Antibody variants against the phosphocarrier protein HPr

The target is HPr from Bacillota, a small phosphocarrier protein of the bacterial sugar phosphotransferase system. The site is a patch of helices and adjoining loops, with exposed hydrophobic side chains flanked by charged ones.

Target sequence: MTSKKYVIKNTIGLHARPAALFVKKAAEFESKIKVVKDDKEADAKSIISIMALGAVKGAEIVINANGDDSESAVEALVELLDSFAE

Starting antibody Fv: VH: QVQLVQSGAEVKKPGASVKVSCKASGYTFTDYAIHWVRQAPGQGLEWVGWIDPSEGKTFYAQKFRGRVTMTRDTSISTAYMELSRLRSDDTAVYYCARPPIEEEPFALGYWGRGTLVTVSS VL: QAVLTQPPSVSGAPGQRVTISCTGSSSNNFAHADVHWYQQLPGTAPKLLIYGNNERPSGVPDRFSGSKSGTSASLAITGLQAEDEADYYCQSFDYSTLSAVFGGGTQLTVL

Structure prediction before any mutation:
């Protein structure tokens, strides 16, 4: 299990196109991936779940991945989140 | 060859419920959300809600909350929309639709042919 | 909830160019949301013409194009043909209500 804390940096957060890209990237991995915010948990492969988190700029999230590719999954998702810096 | 095949037309009385089905084929059912949209005769398109078939997570437009339930059966690649306490102004064609690509879940790329639901006394 | 405003009707002659506007009621929501366009021929289901403001799905001719600037989006149809006579809807997503929103539709008449 790989776990990483992340503070959302982009203006719109995990909504709109950033959310869609995040979900698509998460779907490329076999690991089970959950995103936690304020004790709410979302399946990272579900656009409805990710949108419902309300992860806006400044929100602290935890990315939890469980599976053989879990380290690669978290690394790719963090890299993608960093790319949204606007 | 993505196809969404919907159940046949329904005639209901006020106060009844209706359940419309949408059978998907030609793709991995759990990879895409399913949207539901309705269109009253001579009127525009109205979004009802959507379901993520993998977990069954749903979200409904505020107008329909408390009356609509969206479900799916992943073993037969079928989504369902049930609308209860029907009124005459629920008469409409009900469509299911799937996004065009995984990166664009907010657009409706493939549509069923629609299911006419008529509510009359 | 956001409102997407379209003209009720537009018209053009064969071979001409027409545009259909789609204007959002809330600048913050609409400025960050992509716009999608649908054609609906009489008696048929809607068909996706444009997604993500300007992307054409496979099989849609390049005489259909989309653009978006701020709170206003536009569908352009060039080389207008008789079979383009249909209703056209814009659609976006209101991230404050987590709901999809359609414009009221535009009836295109080919003269």

HC and LC mark the antibody's heavy and light chains, each numbered sequentially, and residues without a chain label belong to HPr. Each mutant is compared with the parent sequence, meaning the best design so far. All structures and binding effects here are computed predictions, not experimental measurements.

We begin with HC P105M, in CDR-H3, where the proline rests against Ala20 and Ile47. In the prediction, this mutant seems to bind far less strongly than the parent sequence. It has no reliable docked position, so I can only suggest that a long, flexible side chain suits this part of the loop poorly.

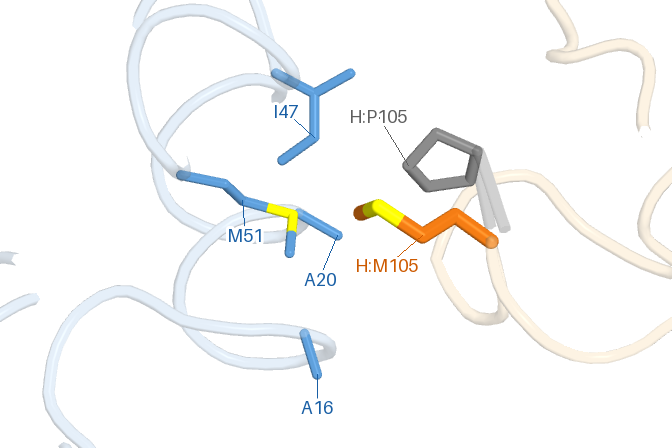
HC P105M near Ala16, Ala20, Ile47 and Met51, with the old side chain gray, the new one orange and target residues blue. In every panel, a dashed line is a polar contact in that particular model; some don't hold up in repeat predictions, and the text doesn't count them.

HC K57Q/E103I replaces a lysine lying against Ile48 and a glutamate salt-bridged to Lys24. The predicted result is a regression from the parent sequence. The binding geometry is uncertain. Isoleucine cannot keep the charge pair, which is a plausible cost, but either substitution could be responsible.

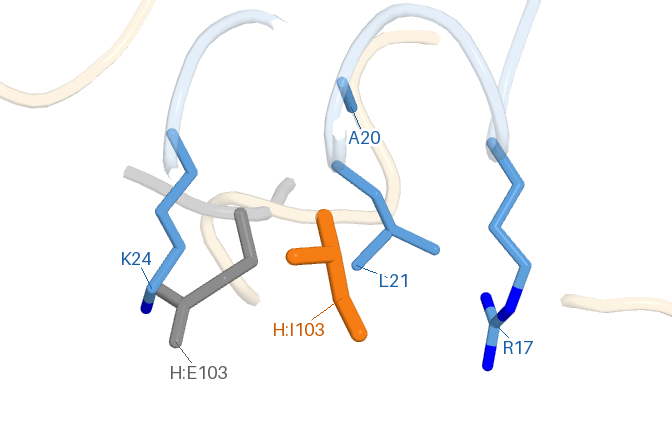
HC E103I near Arg17, Ala20, Leu21 and Lys24.

HC P105I/LC Y95F changes the proline on Ala20 and Ile47 together with a tyrosine on Ala16 and Met51. Against HPr, this makes for an essentially unchanged binder in the model, and the parent sequence stays. The isoleucine meets Ala16 and Ile47, while the phenylalanine shifts to Ile12 and His15. New packing may offset the lost polar links to Ser46 and Lys34.

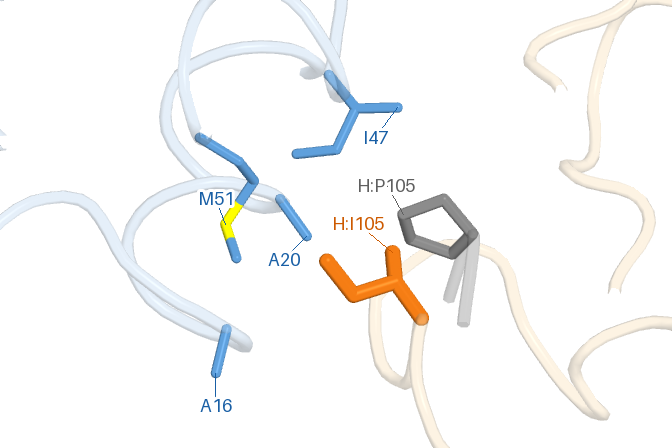
HC P105I near Ala16, Ala20, Ile47 and Met51.

LC A33Y enlarges a CDR-L1 alanine that has no persistent contact with HPr. The substitution is predicted to be strongly affinity-enhancing, and it is carried forward. The tyrosine makes no persistent contact in this structure either. Elsewhere, HC Glu103 gains Leu21 and HC Glu104 loses its salt bridge to Arg17, which hardly explains the gain.

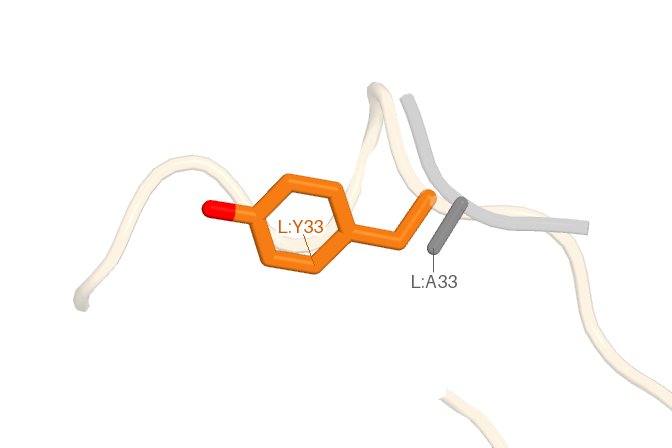
LC A33Y, with no target residue near enough to draw.

HC D52G/LC F93V removes an aspartate that hydrogen-bonds to Ser46 and touches Ile48, along with a ring lying on Met51. The calculation suggests far poorer binding. No dependable pose emerges. Both side chains shrink, so the antibody may lose support at two places at once.

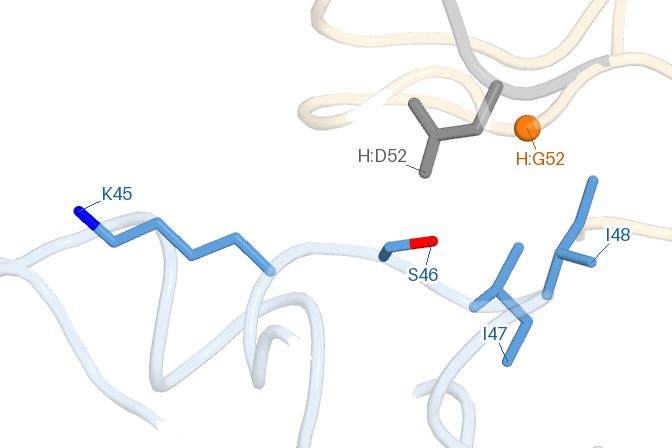
HC D52G overlaid on the parent pose, near Lys45, Ser46, Ile47 and Ile48.

HC D52Y/F106Y changes that same aspartate beside Ser46 and adds a hydroxyl to the phenylalanine that met Ala16, Ile47 and Met51 at the start. This mutant appears to bind much more weakly, as modelled. Its placement is unresolved, though crowding near Ser46 or a hydroxyl buried among hydrophobic groups could each be costly.

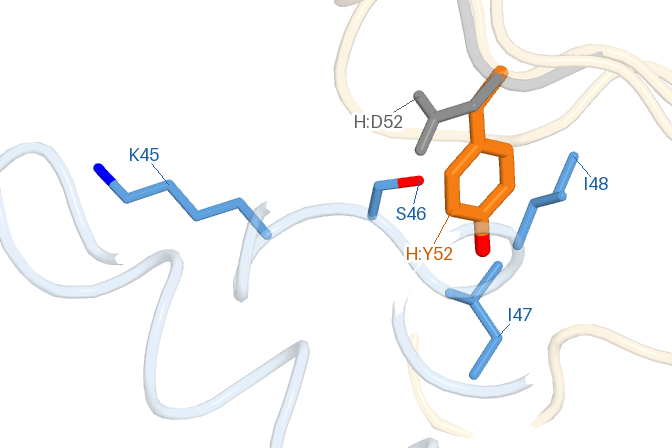
HC D52Y overlaid on the parent pose, near Lys45, Ser46, Ile47 and Ile48.

HC D52I/E102D swaps the aspartate at Ser46 for a branched hydrophobe and shortens a glutamate lying against Lys24. The computed result is a large regression, again without a trustworthy pose. The three losses involving HC Asp52 suggest that a small polar group fits there, although each came with a second substitution.

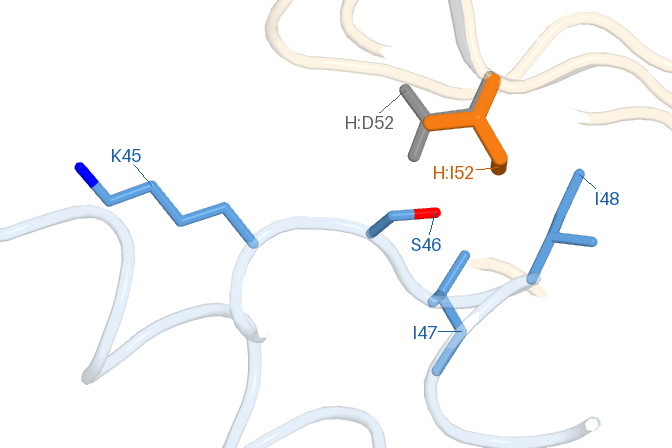
HC D52I overlaid on the parent pose, near Lys45, Ser46, Ile47 and Ile48.

HC E102F/LC Y95G replaces the glutamate against Lys24 and the tyrosine now touching His15, Ala16 and Met51. The pair makes for a better predicted binder, and both join the parent sequence. HC Phe102 spreads across Ala20, Val23 and Lys24, while the glycine only grazes His15. HC Glu104 regains Arg17, and HC Asp52 lets go of Ser46. Covering the helix with a ring plausibly helps, but so might the room left by the tyrosine.

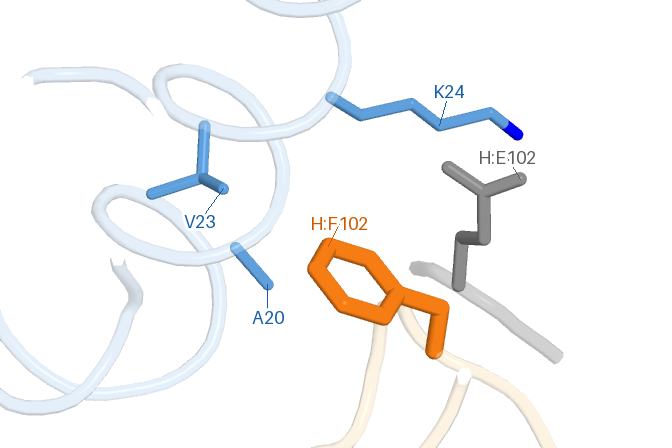
HC E102F near Ala20, Val23 and Lys24.

LC D34G/F93R alters an aspartate that just brushes Arg17 and the phenylalanine against His15 and Met51. The pair is predicted to be sharply affinity-reducing. The glycine makes no lasting contact, and the arginine hydrogen-bonds to His15 but leaves Met51. HC Trp50 also loses Ile47 and Met51, so I suspect that new polar bonds cannot repay the lost hydrophobic packing.

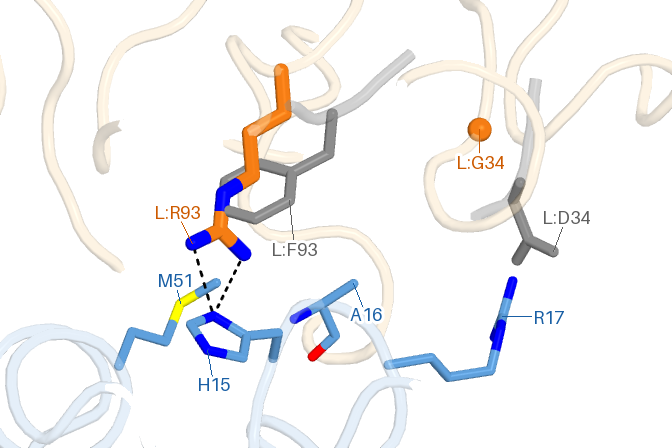
LC D34G/F93R near His15, Ala16, Arg17 and Met51.

HC W50I/K57Q changes a tryptophan spanning Ile47, Ile48 and Met51, and a lysine now only skimming Ile48 and Ser49. Modelling suggests poorer binding. The isoleucine reaches only Ile48, while the glutamine touches Ile48 and hydrogen-bonds to Ser46. That bond probably does not make up for the broad indole surface.

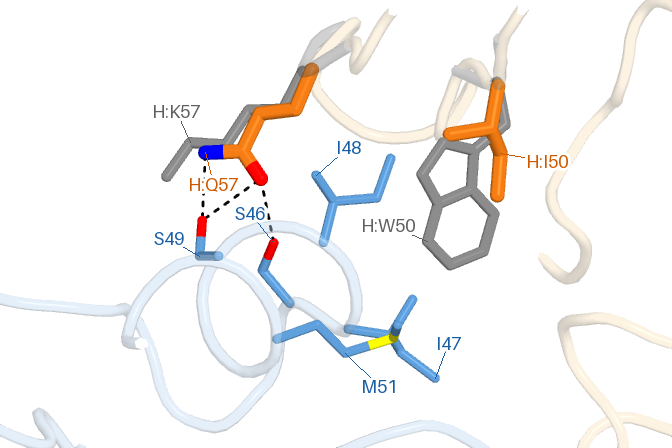
HC W50I/K57Q near Ser46, Ile47, Ile48, Ser49 and Met51.

HC S54K puts a charge at a CDR-H2 position with no regular target contact. The modelled mutant seems to bind about as strongly as the parent sequence and is not kept. The lysine finds no partner either, presumably because it lies outside the interface.

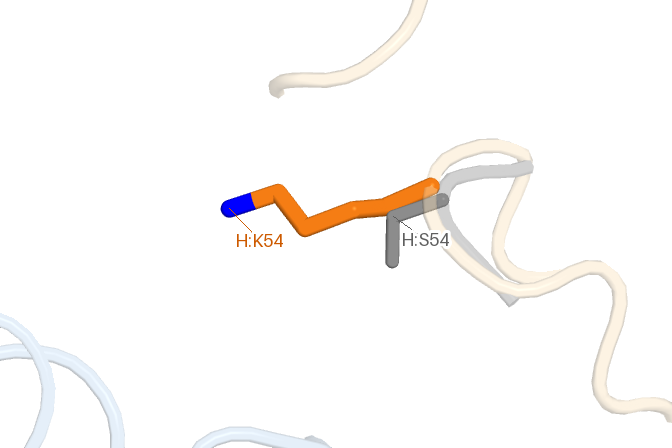
HC S54K, with no target residue near enough to draw.

HC F106L/LC Y33E replaces the phenylalanine on Met51 and a tyrosine that, in the current parent sequence, contacts Ile12, His15 and Ala16 and hydrogen-bonds to His15. The prediction is essentially no change, so neither is retained. The leucine covers Ala16 and Met51, and the glutamate keeps the His15 hydrogen bond. Each may preserve enough of its predecessor's role, perhaps helped by HC Asp52 bonding to Ser46 again.

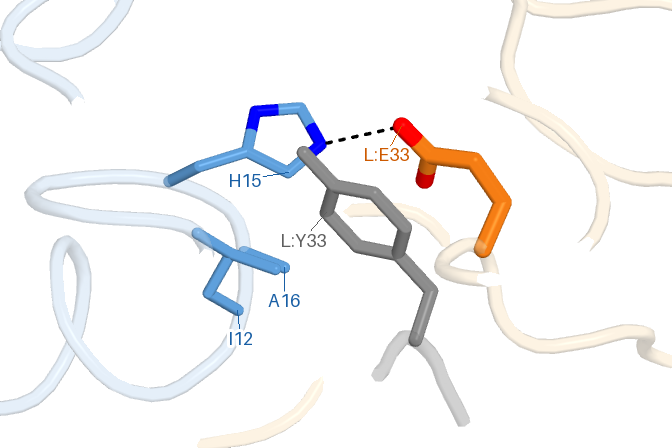
LC Y33E near Ile12, His15 and Ala16.

HC P105L returns to the proline, which now sits on Ala16 and Ala20. It makes for a far worse binder in the calculation. Leucine keeps both contacts and adds Ile47, while HC Phe102 loses Val23, so contacts alone explain little. Since methionine also fared badly and isoleucine was tolerated in a double mutant, side-chain shape and its effect on the loop may matter more than size.

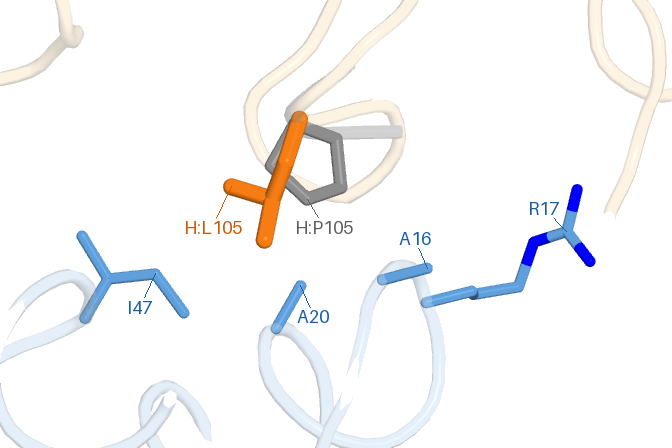
HC P105L near Ala16, Arg17, Ala20 and Ile47.

HC E103W replaces the glutamate paired with Lys24. The model marks it as strongly affinity-reducing. The tryptophan lies against Arg17 instead, HC Phe102 loses Ala20 and Val23, and LC His32 loses Ile12. The likely cost is a broken salt bridge compounded by disturbed packing next door.

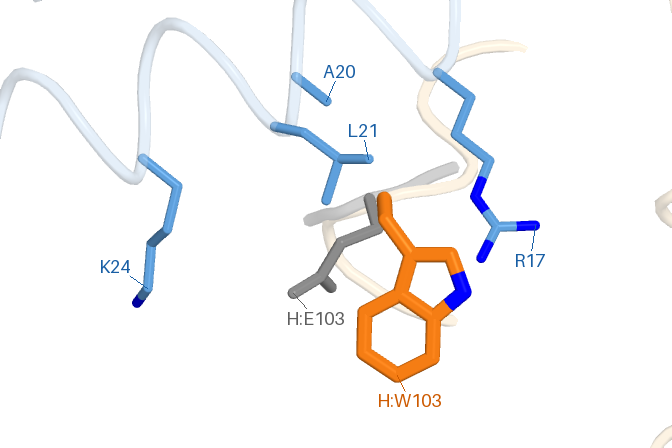
HC E103W near Arg17, Ala20, Leu21 and Lys24.

LC H32G removes a histidine resting on Thr11 and Ile12. The calculation suggests roughly unchanged binding, and the parent sequence stands. Glycine scarcely reaches Ile12, while LC Leu98 picks up Ala52. Either the histidine contributes little or the new contact compensates.

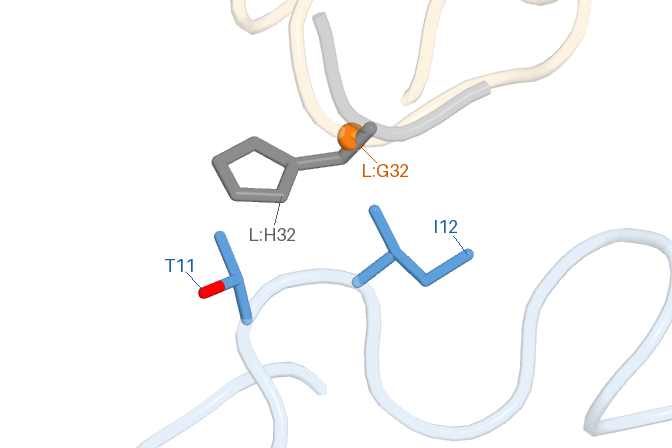
LC H32G near Thr11 and Ile12.

HC W50M/LC H32Y changes the tryptophan over Ile47, Ile48 and Met51 along with the histidine on Thr11 and Ile12. By prediction, this mutant seems to bind far less strongly. The tyrosine keeps both loop contacts, but the methionine holds only Ile48, and LC Phe93 loses Met51. As with isoleucine at HC position 50, reduced coverage of the hydrophobic patch is the likely problem.

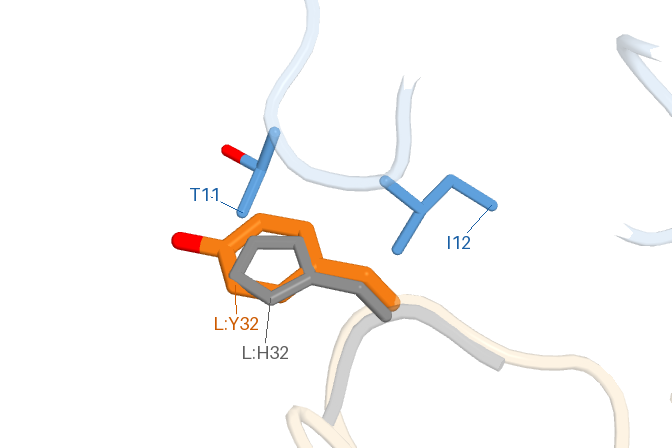
LC H32Y near Thr11 and Ile12.

HC E55D/LC H32Y combines the same substitution beside Thr11 and Ile12 with shortening of a glutamate close to the like-charged Asp43. The computed result is an improvement, and both are carried forward. HC Asp55 hydrogen-bonds to Ser46, and the tyrosine lies on Thr11 and Ile12. Trading repulsion for a hydrogen bond is an attractive explanation, though the tyrosine may contribute too.

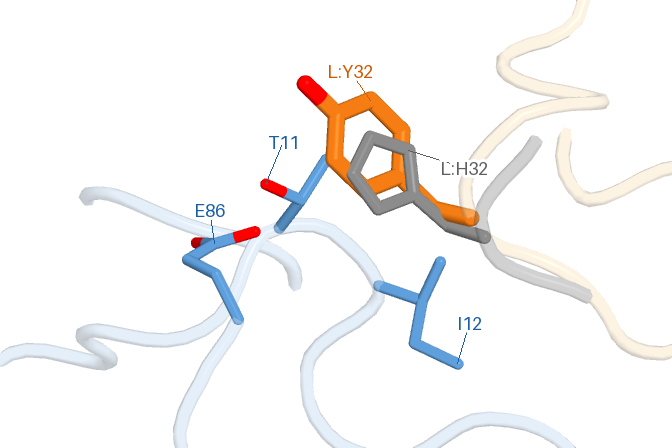
LC H32Y near Thr11, Ile12 and Glu86.

HC E103D/LC Y32L shortens the glutamate that touches Leu21 and pairs with Lys24, and replaces the tyrosine on Thr11 and Ile12. The pair is predicted to be affinity-reducing. All those contacts survive, so they do not explain the loss. Poorer salt-bridge geometry or a smaller packing surface is possible.

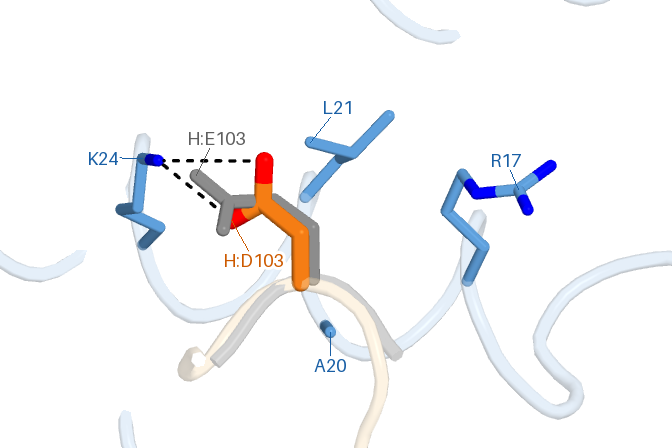
HC E103D near Arg17, Ala20, Leu21 and Lys24.

The best design in the series carries HC E55D/E102F and LC H32Y/A33Y/Y95G. It is predicted to bind far better than the start, with a confidently modelled interface.

Final sequence: VH: QVQLVQSGAEVKKPGASVKVSCKASGYTFTDYAIHWVRQAPGQGLEWVGWIDPSDGKTFYAQKFRGRVTMTRDTSISTAYMELSRLRSDDTAVYYCARPPIFEEPFALGYWGRGTLVTVSS VL: QAVLTQPPSVSGAPGQRVTISCTGSSSNNFAYYDVHWYQQLPGTAPKLLIYGNNERPSGVPDRFSGSKSGTSASLAITGLQAEDEADYYCQSFDGSTLSAVFGGGTQLTVL

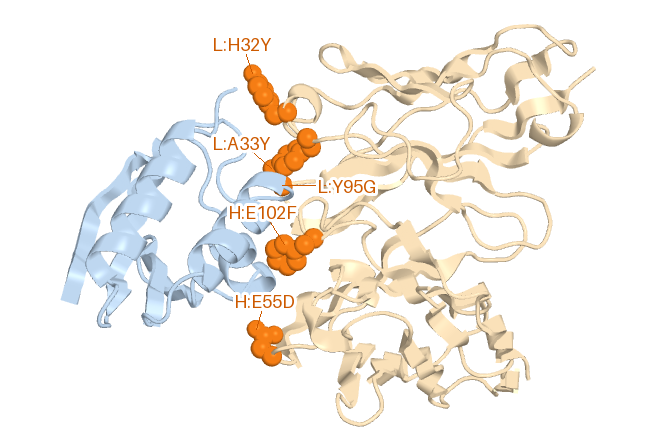
The final complex, with HPr pale blue, the antibody pale orange and side chains that differ from the start as orange spheres.

The predictions favor broad hydrophobic cover over Ile47, Ile48 and Met51, supplied by the rings of HC Trp50 and LC Phe93, with phenylalanine or leucine at HC position 106. Beside this patch they favor short aspartates at HC positions 52 and 55. Along the helix from Arg17 to Lys24, the preferred arrangement has HC Phe102 on the nonpolar surface, HC Glu103 and HC Glu104 paired with Lys24 and Arg17, and compact HC Pro105 against Ala16 and Ala20. Near Thr11, Ile12 and His15, the best design has tyrosines at LC positions 32 and 33 and glycine at LC position 95, although this edge tolerates more variety.

Many of these preferences rest on paired substitutions and remain tentative. On balance, the predictions argue against shrinking HC Trp50, putting a small or charged residue in place of LC Phe93, exchanging HC Asp52 or HC Glu103 for hydrophobic residues, and introducing methionine or leucine at HC position 105.